Designing a minibinder against a bacterial DUF2147 domain-containing protein

Target sequence: MTINTFKCLLSFALLGAASCFAQMTPVGTWHTIDDNTGEAKAEIQIVDKGGVLSGRVVKSLRNDPNARKTCDDCKDDRKGQDIIGMEIIRGVKPEPLTEHLWAGGGKILDPENGKDYTVKMVPKEGGKKLQVRGYMGPFYRTQTWLRQP

Starting binder sequence: DNESNGFSSLEDIIQAKMIKLLKEGKENGLIDSKKKRKKLRKMFREQFGVKMTDKELLKTFKFKIVEPDKFLQ

A model of the two together, with the target as the first chain:
Amino acid sequence: MTINTFKCLLSFALLGAASCFAQMTPVGTWHTIDDNTGEAKAEIQIVDKGGVLSGRVVKSLRNDPNARKTCDDCKDDRKGQDIIGMEIIRGVKPEPLTEHLWAGGGKILDPENGKDYTVKMVPKEGGKKLQVRGYMGPFYRTQTWLRQP
Amino acid sequence: DNESNGFSSLEDIIQAKMIKLLKEGKENGLIDSKKKRKKLRKMFREQFGVKMTDKELLKTFKFKIVEPDKFLQ
Repeated sequence: MTINTFKCLLSFALLGAASCFAQMTPVGTWHTIDDNTGEAKAEIQIVDKGGVLSGRVVKSLRNDPNARKTCDDCKDDRKGQDIIGMEIIRGVKPEPLTEHLWAGGGKILDPENGKDYTVKMVPKEGGKKLQVRGYMGPFYRTQTWLRQP
Repeated sequence: DNESNGFSSLEDIIQAKMIKLLKEGKENGLIDSKKKRKKLRKMFREQFGVKMTDKELLKTFKFKIVEPDKFLQ
């Protein structure tokens, strides 16, 4: 067990009760924030499965009656499956040479268009925020997700 | 405490220059045909060491890198 976990319980009590559970890790529950509009769109849960991170859609935070409910354009095992409960983050691992960077060739799926993107993640602000950067070739876009209790 | 190293500011600088080349290429008609897109892809290779297929170049505009919309659900 790392000193950060033990110190988190002690140190975060001094800095603020809300941050007591926050860690510099993508593991946890997050609200995704649209990088154009600032609107929360989904709740995502990221878990650690033997050193490899997996992320699932817990619920939609949008009120859009035209939103897709299934991934019709997915090309793999997720084709036609419900978006709620779907694993959209796969294969994310800590980078051994870069502090606070999770990548390892991991992917994030956009269930609206069925496309996977290489993803990198960097927790920020004591783990209260997560920078999620999706790549298309050399180009990328970055979202900032907000940790939920 | 949250601004530790993760993403490099150099990556942002390089992407800004690549986005500028995309915008100039589009404005100058370099995306209008496969032959012209070959010229634009050559410029990416020469200036940034980036190799793209024709399909990948066209996808940069569908990714809306210059006019971003939704990247995730």

All structures and outcomes here are computed rather than measured, with each effect judged by comparing predicted interfaces.

1. The starting binder is the first template, the design against which a trial is compared. Its Gln15, in helix 1, rests against target Phe139 and Tyr140 and hydrogen-bonds to the Tyr140 backbone. Does Gln15Asn undermine what the template does well? Yes, predicted binding weakens, and the template stands. The variant has no reliable placement on the target, so the cause is uncertain, though the shorter amide may reach less well in this setting.

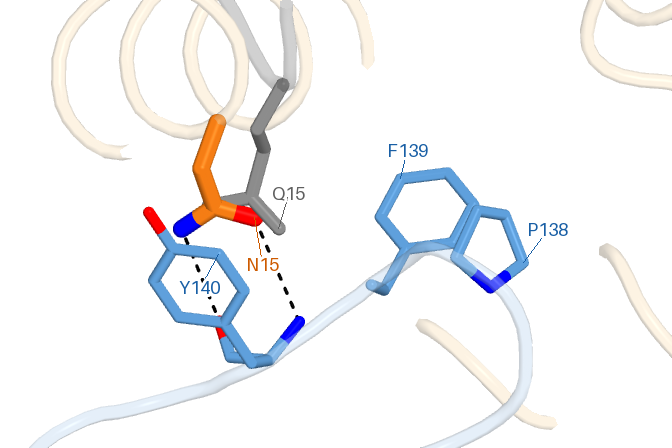
Gln15Asn beside target Pro138, Phe139 and Tyr140, with the old side chain gray, the new one orange and target residues blue. In every panel, a dashed line is a polar contact in that particular model; the text counts only contacts that most of the models share.

2. Binder Ser4, in a loop, grazes target His100, and Gln15 sits as before. In helix 3, Thr60 and Phe63 both touch target Met136 and Phe139, and Phe63 also meets target Tyr117, Tyr140 and Arg141. True or false: combining Ser4Asn, Gln15Asn, Thr60Ala and Phe63Val would outperform the template? True, it is predicted to bind better and becomes the template. Asn4 grazes target Lys124, Asn15 keeps the bond to target Tyr140, Ala60 touches target Phe139, and Val63 meets target Lys115. Binder Met52 also reaches Phe139. Smaller side chains may let helix 3 settle differently, but no single substitution can take the credit.

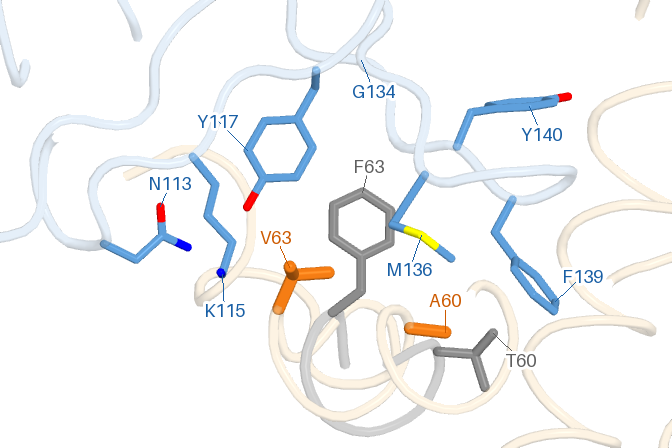
Phe63Val and Thr60Ala with target Lys115, Tyr117, Met136 and Phe139.

3. Binder loop residue Phe7 covers target Lys120, Val122, Gln131 and Arg133, while Asn15 and Ala60 hold their new contacts. Leu72, in the binder's tail, lies against target Ile108, Asp110 and Tyr117. Do Phe7Ile, Asn15Gln, Ala60Tyr and Leu72Phe together impair binding? Yes, predicted binding falls sharply, and the set is dropped. No dependable complex emerges. Crowding at position 60 or 72 is plausible, but the effects cannot be separated.

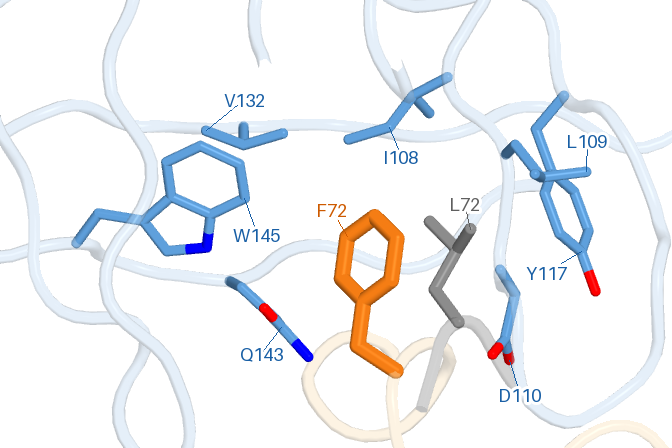
Leu72Phe among target Ile108, Asp110, Tyr117 and Gln143.

4. Phe71, in the binder's tail, nestles against target Tyr117, Gly134, Met136 and Arg141. Does Phe71Thr undermine the template? Yes, it is predicted to do so severely and is discarded. The binder can no longer be placed with confidence. A glycine in a strand leaves room above it for a ring, and threonine is probably too small to fill that space.

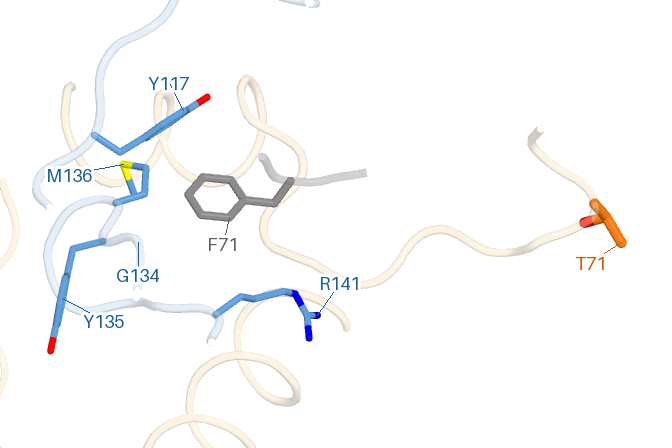
Phe71Thr laid onto the template's pose, near target Tyr117, Gly134, Met136 and Arg141.

5. Binder Val63, in helix 3, touches target Lys115. True or false: Val63Tyr would outperform the template? True, it is expected to bind better and is carried forward. Tyr63 keeps Lys115, adds target Tyr117 and Met136, and hydrogen-bonds to the backbone of target Asp116. Tyrosine likely suits this strand because it offers both a broad ring for packing and a hydroxyl for an exposed backbone group.

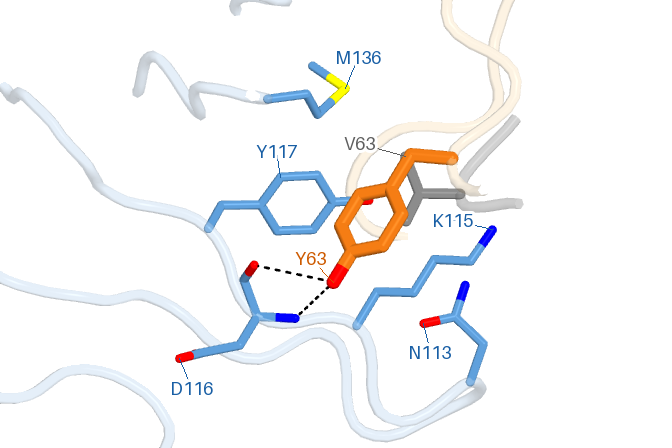
Val63Tyr with target Lys115, Asp116, Tyr117 and Met136.

6. Binder Glu11, in helix 1, forms a salt bridge with target Arg133, and Ile65, in helix 3, touches target Met136 and Phe139 through Arg141. Binder Phe71 and Leu72 both contact target Tyr117 and Gln143. Do Glu11Leu, Ile65Trp, Phe71His and Leu72Ala together impair binding? Yes, modelled binding is far worse, so the template stays. The variant finds no convincing position. Removing a charge pair while reshaping several nonpolar contacts may be too disruptive, though the blame cannot be divided.

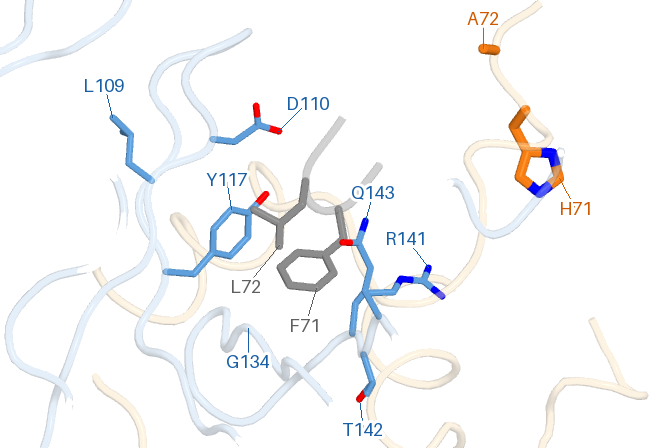
Phe71His and Leu72Ala laid onto the template's pose, near target Asp110, Tyr117, Arg141 and Gln143.

7. Binder Ala60, in helix 3, sits against target Phe139. Does Ala60Ile undermine what the template achieves? Yes, the predicted loss is large, and alanine stays. Ile60 still touches Phe139, but binder Met52, Tyr63 and Ile65 lose their packing against target Pro138, Tyr117 and Arg141, respectively. The bulkier, branched side chain seems to act as a wedge.

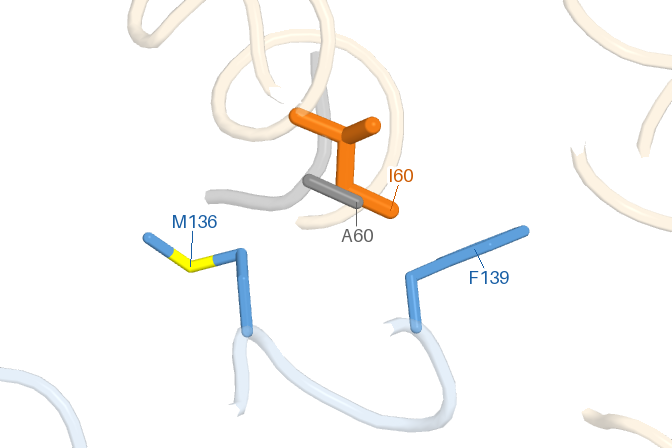
Ala60Ile beside target Met136 and Phe139.

8. Binder Phe44, in helix 2, also leans on target Phe139. True or false: Phe44Leu would bind better than the template? False, it is predicted to underperform and is set aside. Leu44 keeps the contact, and binder Ile19 gains one with target Arg141, so the contacts alone do not explain the decline. Perhaps a phenyl ring fits Phe139 more closely.

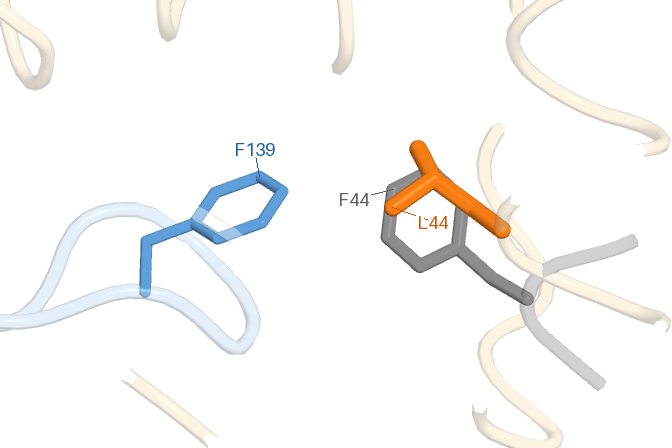
Phe44Leu beside target Phe139.

9. Lys70, in the binder's tail, only brushes target Tyr117. Does Lys70Arg impair binding? No, predicted binding is about the same, and the template is unchanged. Arg70 merely grazes target Asp110. Exchanging one long, positive side chain for another probably matters little where neither is closely engaged.

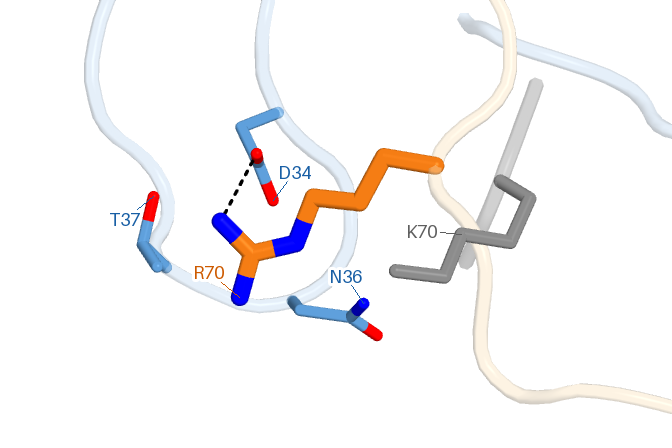
Lys70Arg with target Asp34, Asn36 and Thr37.

10. Binder Phe71 now lies against target Tyr117, Gly134 and Arg141 through Gln143. Does Phe71Ala undermine the template? Yes, computed binding is far weaker, and phenylalanine stays. As with threonine, no trustworthy arrangement appears, which supports the inference that the large ring anchors the tail on the target's strands.

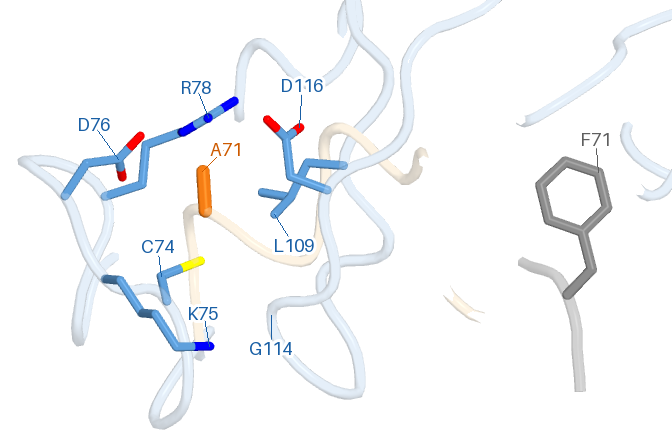
Phe71Ala laid onto the template's pose, with target Cys74, Lys75, Asp76, Leu109 and Asp116.

11. Binder Phe44 still meets target Phe139 from helix 2. True or false: Phe44Trp would outperform the template? False, it is predicted to fall far behind and is rejected. Its position on the target is unresolved. Since leucine also fares worse, this site probably depends on phenylalanine's size and shape, and the larger indole may not fit.

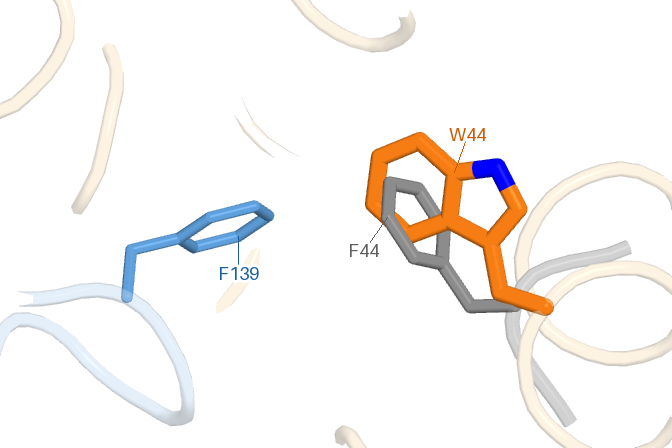
Phe44Trp laid onto the template's pose, beside target Phe139.

12. Binder Ile19 touches target Phe139 from helix 1. Does Ile19Val impair binding? Yes, modelled binding declines, and isoleucine stays. Val19 still reaches Phe139, while binder Ile65 loses target Met136. Removing a single carbon may loosen the packing around the target's ring.

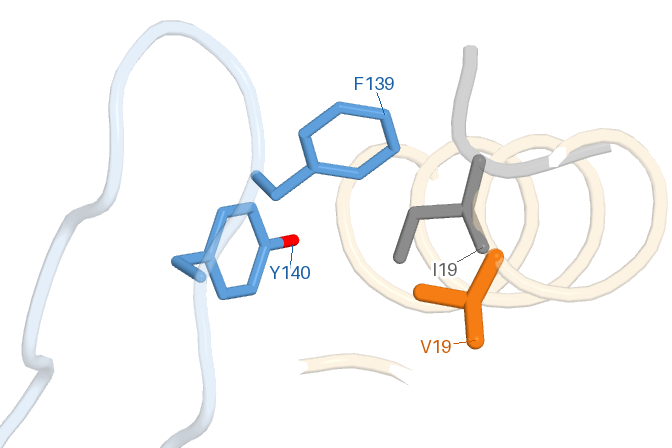
Ile19Val near target Phe139 and Tyr140.

13. Binder loop residue Gly6 skims target Glu99 and Val122. Binder Asn15 and Phe44 engage target Tyr140 and Phe139, respectively, and binder Tyr63 engages target Lys115 through Tyr117 and Met136. Do Gly6Tyr, Asn15Tyr, Phe44Val and Tyr63Trp together undermine the template? Yes, the prediction is far worse, and none is kept. Tyr6 grazes target Val122, Tyr15 meets target Phe139 and Tyr140, and Trp63 meets target Tyr117, Met136 and Arg141, but Val44 has no stable partner. The binder shifts, and its Glu11 loses the salt bridge to target Arg133. Those losses may outweigh the new packing.

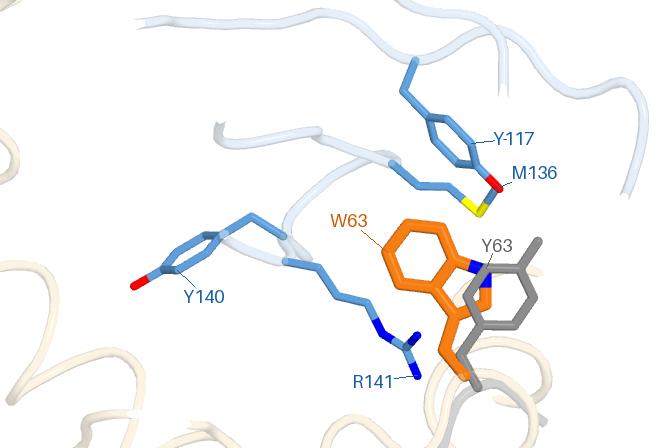
Tyr63Trp with target Tyr117, Met136, Tyr140 and Arg141, the old binder laid onto the new pose.

14. Binder Lys64, in helix 3, makes no consistent contact with the target. True or false: Lys64Leu would outperform the template? True, it is predicted to bind far better and becomes the template. Leu64 fits against target Met136, Phe139 and Arg141. Binder Tyr63 and Pro68 gain backbone hydrogen bonds to Arg141, although Tyr63 releases target Tyr117 and Met136. Leucine likely buries this largely nonpolar patch, where lysine's charge would be unwelcome beside an arginine.

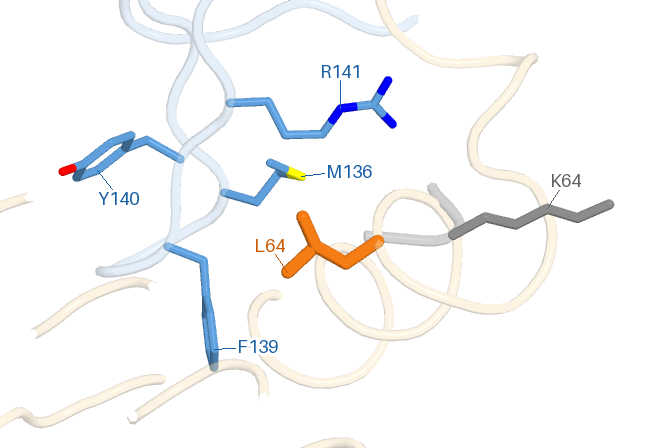
Lys64Leu with target Met136, Phe139 and Arg141, the old binder laid onto the new pose.

15. Binder Glu56, in helix 3, rests on target Gly137. Does Glu56Gln impair binding? No, expected binding is left essentially intact, and the template stands. Gln56 makes the same contact, suggesting that the negative charge contributes little here.

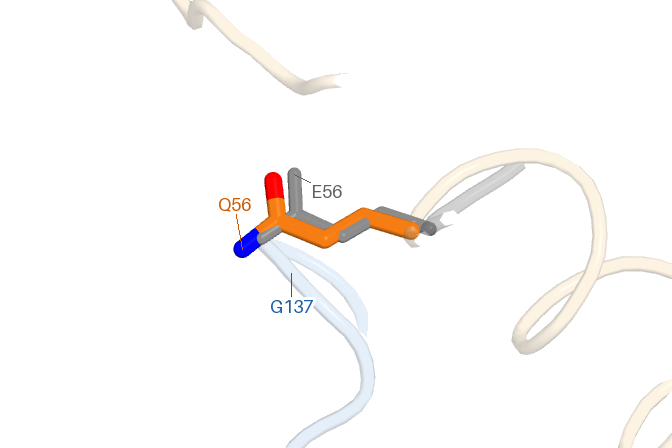
Glu56Gln beside target Gly137.

16. Pro68, in the binder's tail, makes a backbone hydrogen bond to target Arg141. Does Pro68Gln undermine what the template does well? Yes, predicted binding drops steeply, so proline stays. Gln68 has no lasting contact, binder Glu56 loses target Gly137, and binder Lys59 loses target Asp116 and Tyr117. Proline's rigidity may hold the backbone in a shape that serves both the tail and helix 3.

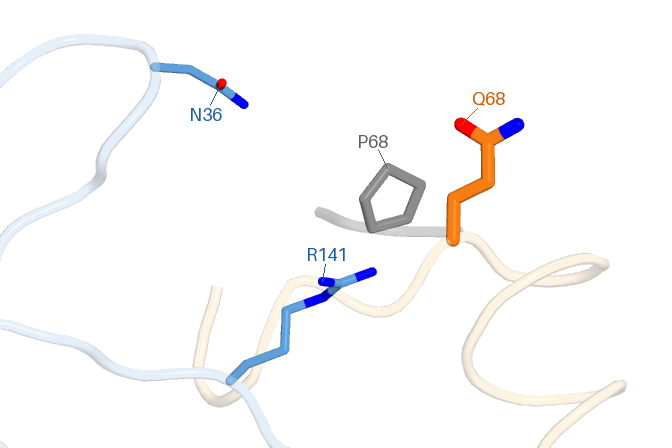
Pro68Gln with target Asn36 and Arg141.

17. Binder loop residue Asn5 touches target Lys124, and Glu56 touches target Gly137. In the binder's tail, Lys70 bonds through its backbone to target Asn113, while Gln73 hydrogen-bonds to target Asp110 and touches target Glu112. True or false: combining Asn5Ile, Glu56Val, Lys70Gly and Gln73Glu would outperform the template? False, it is predicted to do far worse and is dropped. No reliable complex results. Glu73 may repel the target's acidic residues and Gly70 may slacken the tail, but neither is tested alone.

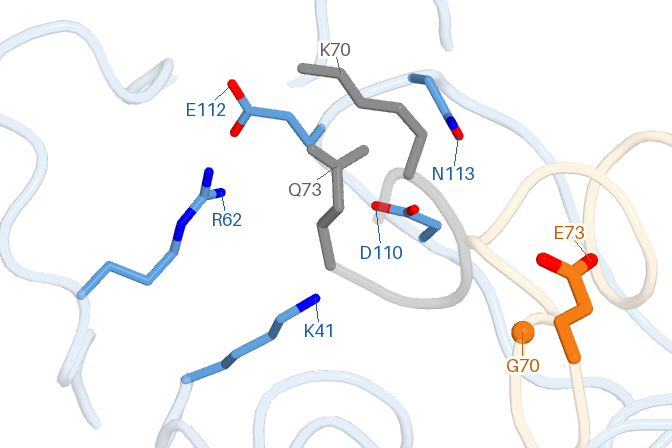
Gln73Glu and Lys70Gly laid onto the template's pose, near target Asp110, Glu112 and Asn113.

18. Binder Asp12, in helix 1, forms a salt bridge with target Arg133 and hydrogen-bonds to target Tyr140. Does Asp12Leu impair binding? Yes, the computed loss is large, and aspartate stays. Leu12 only skims target Pro138, Phe139 and Tyr140. The likely cause is that a hydrocarbon side chain can neither pair with a charge nor accept a hydrogen bond.

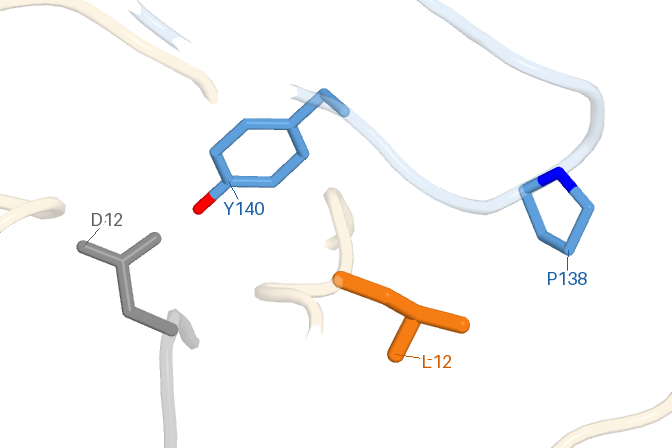
Asp12Leu with target Pro138 and Tyr140, the old binder laid onto the new pose.

19. Binder Leu72 tucks against target Ile108, Tyr117 and Gln143, with backbone hydrogen bonds to target Asp110 and Gln143. Does Leu72Arg undermine the template? Yes, it is expected to bind far worse, and leucine stays. The variant cannot be positioned with any certainty. This partly nonpolar site probably accommodates a long, charged side chain poorly.

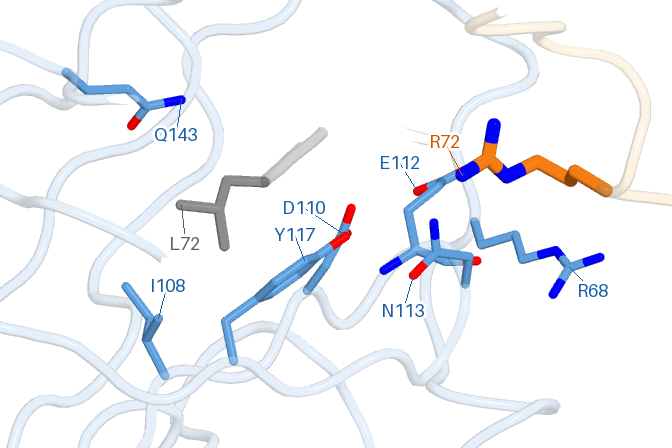
Leu72Arg laid onto the template's pose, near target Ile108, Asp110, Tyr117 and Gln143.

The best design is the template from trial 14, which differs from the start by Ser4Asn, Gln15Asn, Thr60Ala, Phe63Tyr and Lys64Leu. It is predicted to bind far better than the starting binder, and its interface is modelled with confidence.

Final binder sequence: DNENNGFSSLEDIINAKMIKLLKEGKENGLIDSKKKRKKLRKMFREQFGVKMTDKELLKAFKYLIVEPDKFLQ

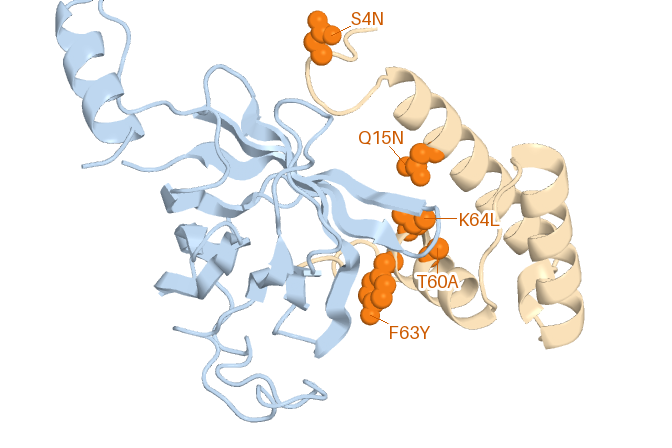
The whole final complex, with the target pale blue, the binder pale orange and side chains that differ from the start as orange spheres.

The predictions favor a binder that surrounds target Phe139 with closely fitted nonpolar side chains: isoleucine at binder position 19, phenylalanine at 44, a small alanine at 60, and leucine at 64, which also reaches target Met136 and Arg141. At binder position 63, beside target Lys115, they prefer tyrosine to valine. They also favor an acid at binder position 12 to pair with target Arg133. Binder Glu11 shares that partner and binder Phe7 packs beside it, though neither is tested alone.

In the binder's tail, the predictions favor a rigid proline at 68, a phenyl ring at 71 over target Gly134, and leucine at 72 against target Ile108. Conservative substitutions at binder positions 56 and 70 appear tolerated. The changes to avoid are added bulk at 60, a smaller or larger side chain at 44, trimming at 19 or 71, loss of the acid at 12 or the proline at 68, and a positive charge at 72.